Designing a minibinder against a Chloroflexota flavodoxin-like domain

This site asks one small protein to satisfy two kinds of chemistry. On the target, a flavodoxin-like domain-containing protein from Chloroflexota, a loop of exposed hydrophobic side chains lies beside polar loops and several arginines. A binder has to cover the former while replacing the water it strips from the latter.

Target sequence: MMNVLVLYQSRNGHTRAAAQAIAQAVQSQRHFASVRSVAEVRSTDVAQADALFIGTWTQGFILFGVKPAGASLWVPALPSLMNKPVGAYCTYRYNPRGSLNKLSDLLMGQGGRIVAQQAFHRDRLDVGMKPFVQSVLDAASGDRL

Starting binder, 89 residues: QNLVAGMTEADLEELVRMLREEMKMGLEEAEELARRALEFKRKHPKVMKELGKKFNDQFDGDQDDEEMRRILARLLRELRRAMRRARRQ

Computed backbone of the complex, before any changes:
């Protein structure tokens, strides 16, 4: 039984809904899940977690570049991720483009070990959810053995 | 066809789809505008960068459809104006 921390940054609730769906998928596999806004997370929350999910929404237009919203500011402000397994995710409306790669690079710079990535269309949160969650839980289980 | 400087065919198709869906643009009009916009980006990257500074942060995957459509309409008006000015130079 693992302790899983699901972090999100959200403006209108779509990423929070994705975070809640991730937590439900984790709980269905009989693990503990805590959902927190990135503004609320403390170093002790990270230290107690066996795995993390960290996500935001996408911002920008195809002609100018699509990015993970605010991540260049809030990711460096996170506590150290302590080389824990991380699933990076985002929510999007049209096309996430390189947002997950950009988010993952920032999270690695904060000490996260990126073991899976998933972009969720804001109206289809179920698509890709189960394999995404399973990949992170498998990596965290392997770390404990 | 397209080499290192251009966007992929998938990028063009995505822009055309947005123009048709959000602006109710006909297929031929959307394809022509998308092609010209991508070419303009290639030929005038500084102008596109300035447009991006003005508009890019206003596109938010969390925003409602009507707000996004209004922002897109404003962007398209300014983009068409910039393309007209560039032809005079």
């Amino acid at each position: 039984m693992m302790n899983v921390l699901v972090l999100y940054q959200s403006r209108n609730g779509h990423t929070r809904a994705a975070a809640q769906a991730i937590a439900q998928a984790v709980q269905s596999q009989r693990h503990f899940a805590s959902v927190r806004s990135v503004a609320e997370v403390r170093s002790t929350d990270v230290a107690q977690a066996d795995a993390l999910f960290i996500g935001t929404w996408t911002q920008g237009f195809i002609l100018f570049g699509v990015k993970p919203a605010g991540a260049s500011l809030w990711v460096p402000a996170l506590p150290s991720l302590m080389n824990k397994p991380v699933g990076a995710y985002c929510t999007y409306r049209y096309n996430p483009r390189g947002s997950l790669n950009k988010l993952s690079d920032l999270l690695m710079g904060q000490g996260g070990r990126i073991v899976a990535q998933q972009a969720f269309h804001r109206d289809r949160l179920d698509v890709g959810m189960k394999p995404f969650v399973q990949s992170v839980l498998d990596a965290a289980s392997g770390d404990r053995l | 066809q397209n080499l290192v400087a251009g966007m992929t065919e998938a990028d063009l198709e995505e822009l055309v789809r947005m123009l048709r869906e959000e602006m109710k643009m006909g297929l031929e009009e959307a394809e022509e505008l998308a092609r010209r916009a991508l070419e303009f980006k290639r030929k005038h990257p500084k102008v596109m960068k300035e447009l991006g500074k003005k508009f890019n942060d206003q596109f938010d995957g969390d925003q409602d459809d009507e707000e996004m459509r209004r922002i897109l309409a404003r962007l398209l008006r300014e983009l068409r104006r910039a393309m007209r000015r560039a032809r005079r130079q």

All structures and changes in binding described here are computed, not measured. Each step mutates the parent sequence, meaning the best design so far, and is judged against it.

Step 1. Predicted binding after G52M+D64Q is much weaker. In the parent sequence, G52 in helix 3 only grazes target F64, and loop residue D64 only grazes target R93. The mutant yields no reliable model of the complex. Such marginal contacts do not explain the loss, and neither mutation can be blamed alone.

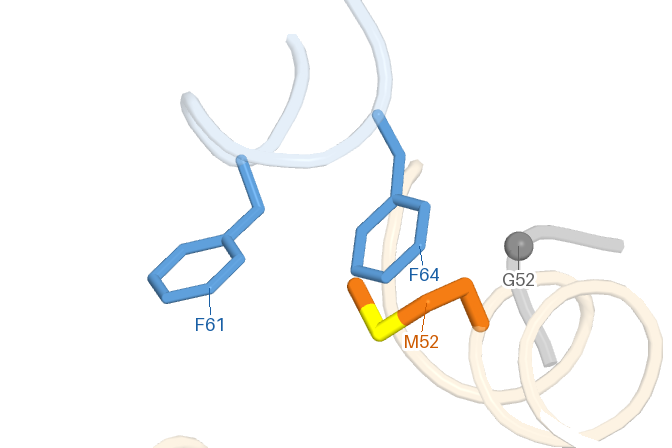
G52M is shown near target F61 and F64, with the old side chain gray, the new one orange and target residues blue. Dashes in these pictures mark polar contacts in a single prediction; only those that persist from model to model count as bonds in the text.

Step 2. The L15K+K41H form is predicted to perform far worse than the parent sequence. Binder L15 in helix 1 rests against target F61, I62 and L63, while binder K41 in helix 2 just reaches that L63. The mutant cannot be placed with confidence. A charge on this hydrophobic patch is a likely cause, although K41H may contribute.

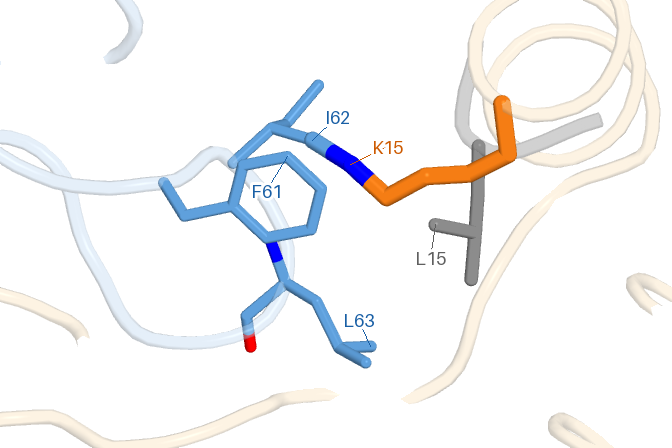
L15K is shown with target F61, I62 and L63.

Step 3. The predicted effect of D62E on binding is favorable. In the binder loop between helices 3 and 4, D62 hydrogen-bonds to the backbone of target R11 and N12. Glutamate extends that bonding along the backbone of target G13, H14 and T15, and adds the S10 and T15 side chains. Its extra methylene probably seats the carboxylate at the start of a target helix, where backbone NH groups suit an anion. D62E is carried forward.

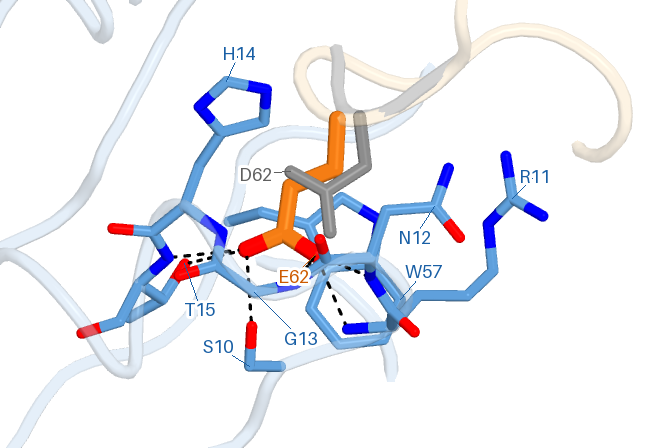
D62E is shown with target S10 through T15 and W57.

Step 4. Binding after E62H is expected to be weaker. Histidine in the binder loop hydrogen-bonds to target T91 and touches Y92 and R122, but gives up glutamate's side-chain bonds across target S10 to T15. The new contacts apparently cannot replace a well-placed anion.

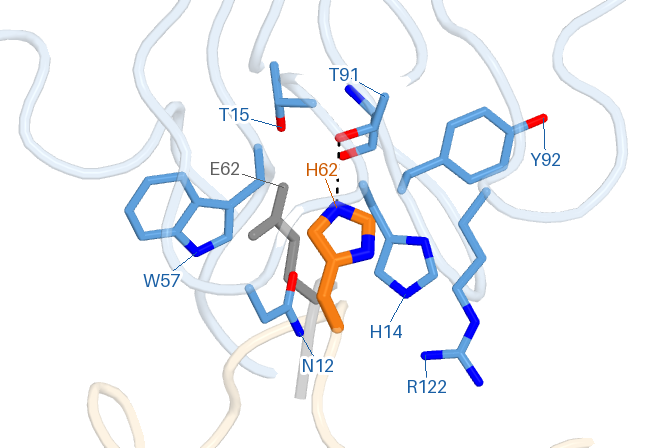
E62H is shown with target N12, H14, W57, T91, Y92 and R122.

Step 5. Against the target, the E14I+F59Y form is modelled to do worse than the parent sequence. In binder helix 1, I14 still lies against target I62 and N95 but lacks glutamate's hydrogen bond to N95. Binder loop residue Y59 keeps phenylalanine's contacts with target G60 and F61, and binder R17 gains a bond to the target Y94 backbone. The lost bond or the added hydroxyl could be responsible.

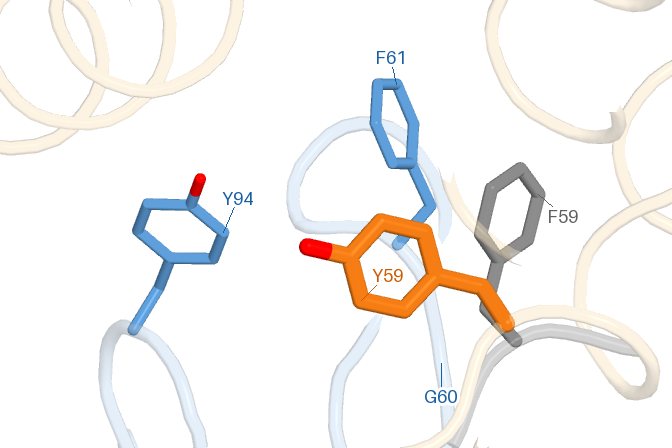
F59Y is shown with target G60, F61 and Y94.

Step 6. The computed effect of L15M+A37I is about neutral. Binder M15 keeps target I62 and L63 but loses F61, while I37 in binder helix 2 settles against target L63, which alanine hardly reaches. A loss and a gain may cancel. The parent sequence stays unchanged.

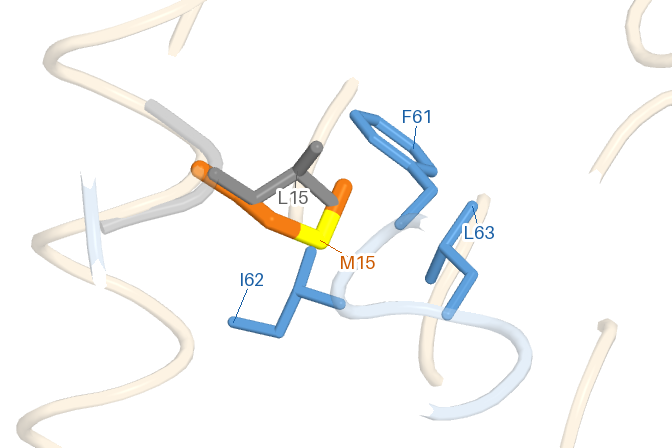
L15M is shown with target F61, I62 and L63.

Step 7. Predicted binding after E62V is much weaker. Valine has no polar side-chain group to continue glutamate's hydrogen bonds and merely brushes target N12. Packing also lapses elsewhere, including binder L15 on target I62 and binder M48 on target L63, suggesting that the loop's carboxylate helps position the whole binder.

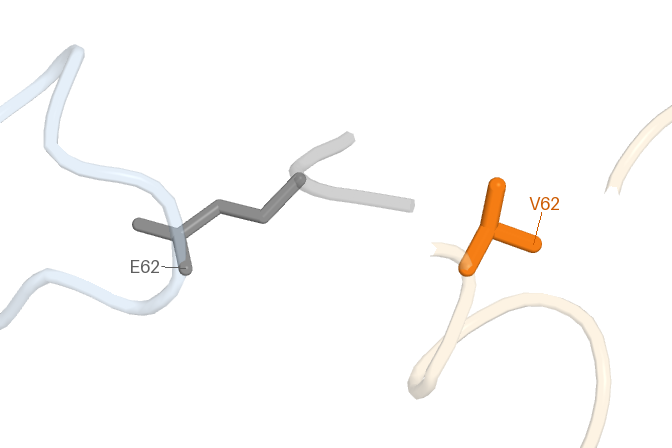
E62V is shown with the old binder laid onto the new pose and no target residue near enough to draw.

Step 8. The L15V form is predicted to bind less well than the parent sequence. Valine in helix 1 retains target I62 but loses F61 and L63, and binder L72 also comes off target F61. The shorter side chain seems unable to span the hydrophobic loop.

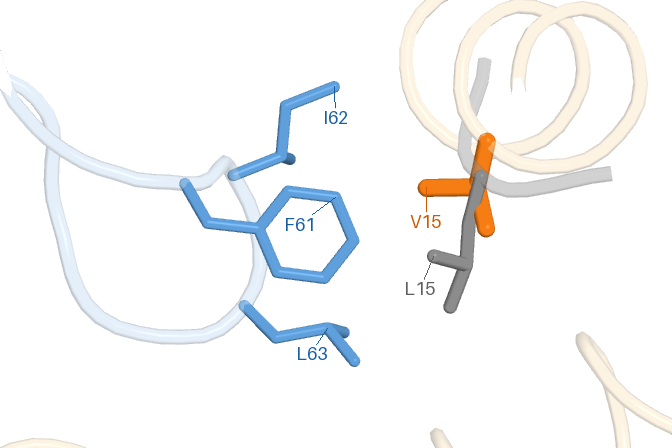
L15V is shown with target F61, I62 and L63.

Step 9. The modelled effect of Q63E is detrimental. This binder loop residue keeps its backbone hydrogen bond to target R122 and adds one to target R93, but the new carboxylate forms no salt bridge. The contacts do not explain the decline.

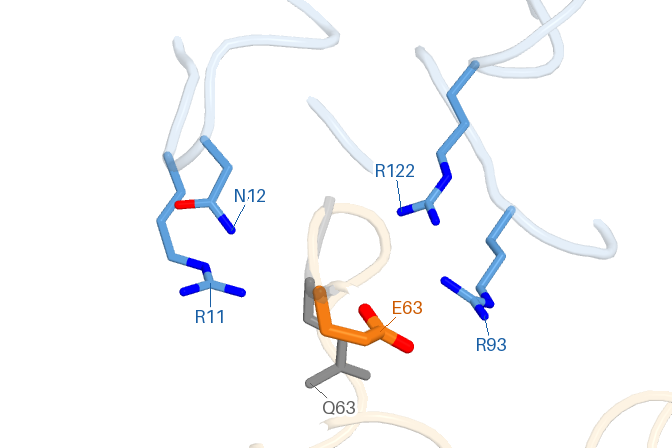
Q63E is shown with target R11, N12, R93 and R122.

Step 10. Binding after L15F+R17V is computed to be weaker. In binder helix 1, F15 holds target F61 and L63 but loses I62, and V17 drops arginine's faint contact with target Y94. Binder M7 also leaves target I62. The rigid ring may fit less well than leucine, though its effect is not isolated.

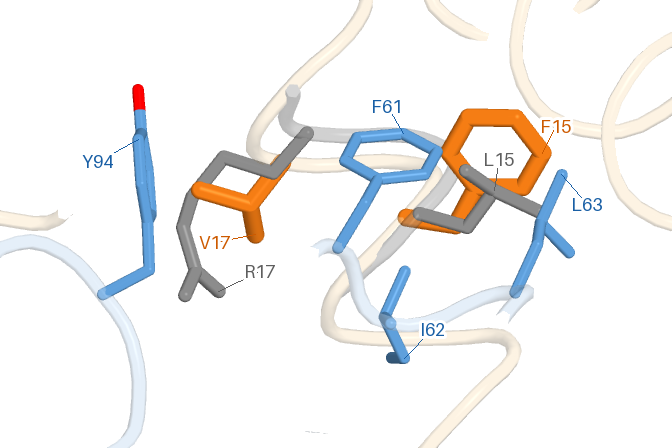
L15F+R17V is shown with target F61, I62, L63 and Y94.

Step 11. The M18Q+E22M form is predicted to perform better than the parent sequence. Both helix 1 positions stay against target Y94. Binder residue 18 loses target F61, and residue 22 loses its hydrogen bond to target Y94 and salt bridge to target R93. Binder E21 now takes over that bridge and also meets Y94, while binder D11 leaves target I62. The new arrangement may suit the tyrosine ring and arginine better, but neither mutation can claim the gain alone. Both are carried forward.

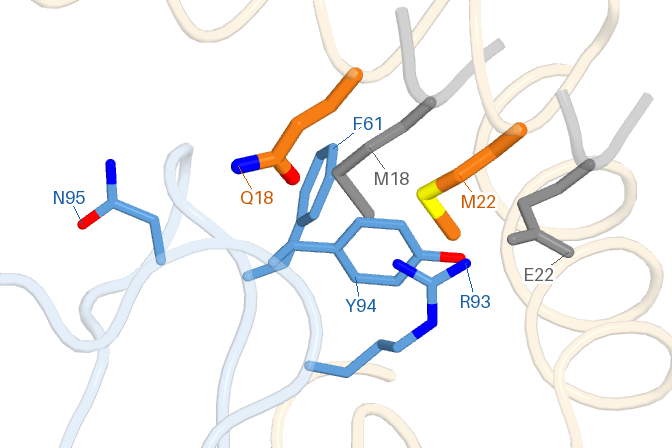
M18Q+E22M is shown with target F61, R93, Y94 and N95.

Step 12. The predicted effect of E21K+L75F is detrimental. Binder K21 loses glutamate's hold on target R93 and Y94, plausibly through repulsion from the arginine. In binder helix 4, F75 adds target L63 to leucine's partners F61 and F64, but binder L51 loses that F64. Either charge reversal or crowding could account for the result.

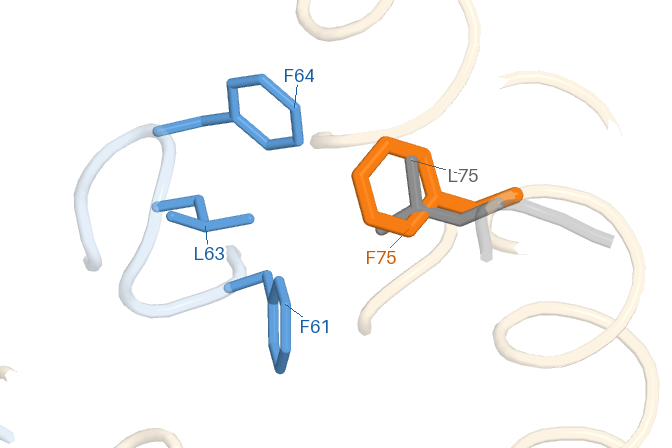
L75F is shown with target F61, L63 and F64.

Step 13. Binding after M7F+E62S is expected to be weaker. Binder loop residue M7 scarcely meets target I62, and F7 makes no lasting contact. Binder S62 hydrogen-bonds to target N12 and touches W57, but appears too short to reproduce glutamate's network. That loss is the likelier cause, although the mutations are not separated.

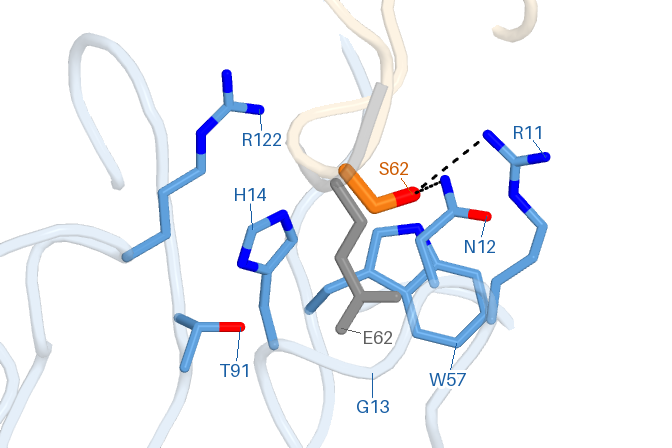
E62S is shown with target R11 through H14, W57, T91 and R122.

Step 14. The E21I+E62K form is modelled to do far worse than the parent sequence. Binder I21 releases target R93 and Y94, and binder K62 only skims target N12. Nearby, binder D57, D60 and G61 lose hydrogen bonds to target Q59, W57 and T58, respectively. A cation at a site suited to an anion probably unseats the loop, and the missing salt bridge may add to the cost.

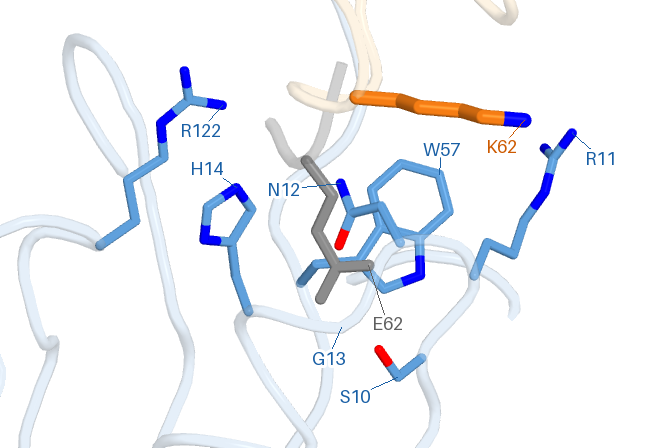
E62K is shown with target S10 through H14, W57 and R122.

Step 15. The computed effect of D60T is unfavorable. Binder loop residue D60 forms a salt bridge with target R11 and a hydrogen bond with target W57, whereas neutral threonine makes only glancing contacts. Binder E62 gains packing against target R11 but loses its bond to the target G13 backbone, so the aspartate may also help align the glutamate.

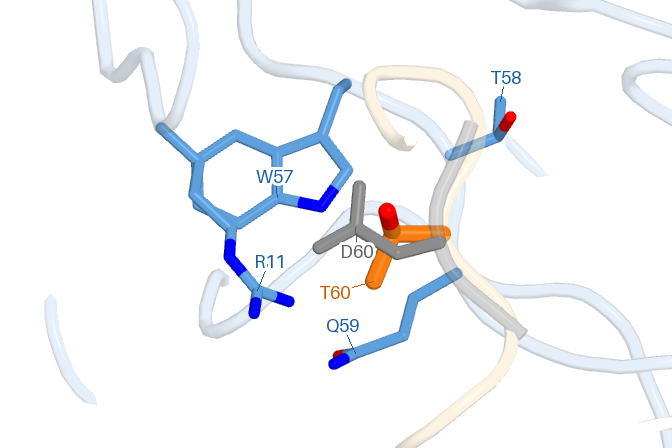
D60T is shown with target R11, W57, T58 and Q59.

Step 16. Predicted binding after F59Y is much weaker. Binder F59 lies against target G60 and F61 and pairs its backbone with that G60, while tyrosine only grazes target Q59. Binder Q18, M22 and F55 gain contacts on the hydrophobic loop, but binder E21 loses its bridge to target R93 and binder N56 its bond to the target F61 backbone. The hydroxyl seems hard to accommodate, though tyrosine keeps its contacts in step 5, so the disruption probably depends on the surrounding sequence.

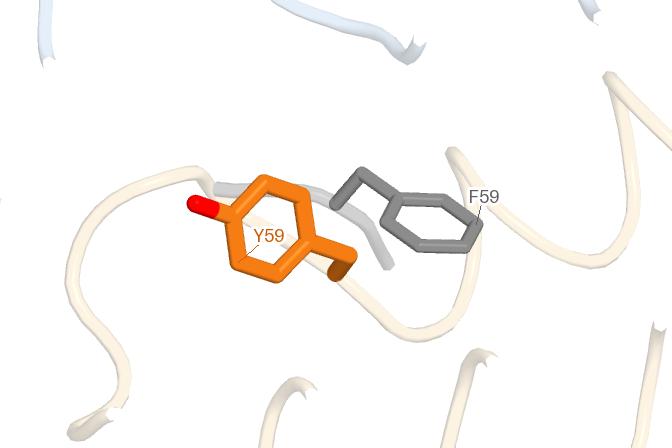
F59Y is shown with the old binder overlaid on the new pose and no target residue within drawing range.

The best design is the one from step 11, which carries M18Q+E22M+D62E. Its modelled interface is confident, and it is predicted to bind far better than the start.

Final binder sequence: QNLVAGMTEADLEELVRQLREMMKMGLEEAEELARRALEFKRKHPKVMKELGKKFNDQFDGEQDDEEMRRILARLLRELRRAMRRARRQ

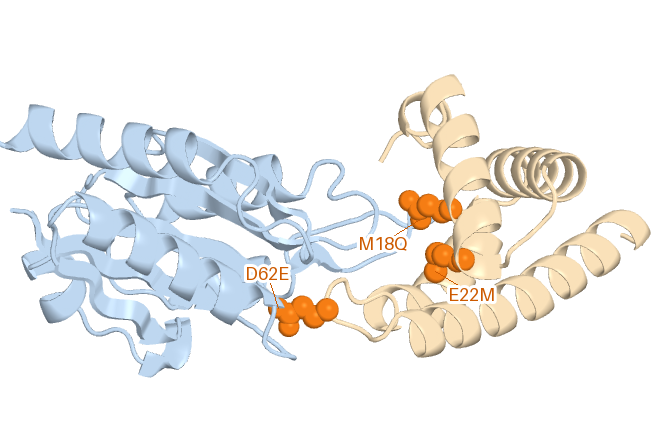
The final complex is shown with the target pale blue, the binder pale orange and the side chains changed by M18Q+E22M+D62E as orange spheres.

The predictions most clearly favor glutamate at binder position 62, reaching into target S10 to T15. Aspartate and histidine do less well, and valine far less. Serine and lysine, each tested alongside another mutation, also appear in poorer designs. In the same binder loop, the models prefer D60 to threonine against target R11 and W57, F59 to tyrosine against target G60 and F61, and Q63 to glutamate, so extra negative charge is not helpful everywhere.

Over target F61 to F64, the predictions favor nonpolar side chains of moderate size, with binder L15 supported by L51, L72 and L75, while binder N56 bonds to the loop's backbone. Methionine at binder position 15 is tolerated together with A37I. At target R93 and Y94, the preferred arrangement combines binder Q18 and M22 against the ring with acidic E21 and D65 against the arginine. The models argue against shortening binder L15 and, on the less certain evidence of paired mutations, against lysine at binder positions 15 or 21 and phenylalanine at 15 or 75.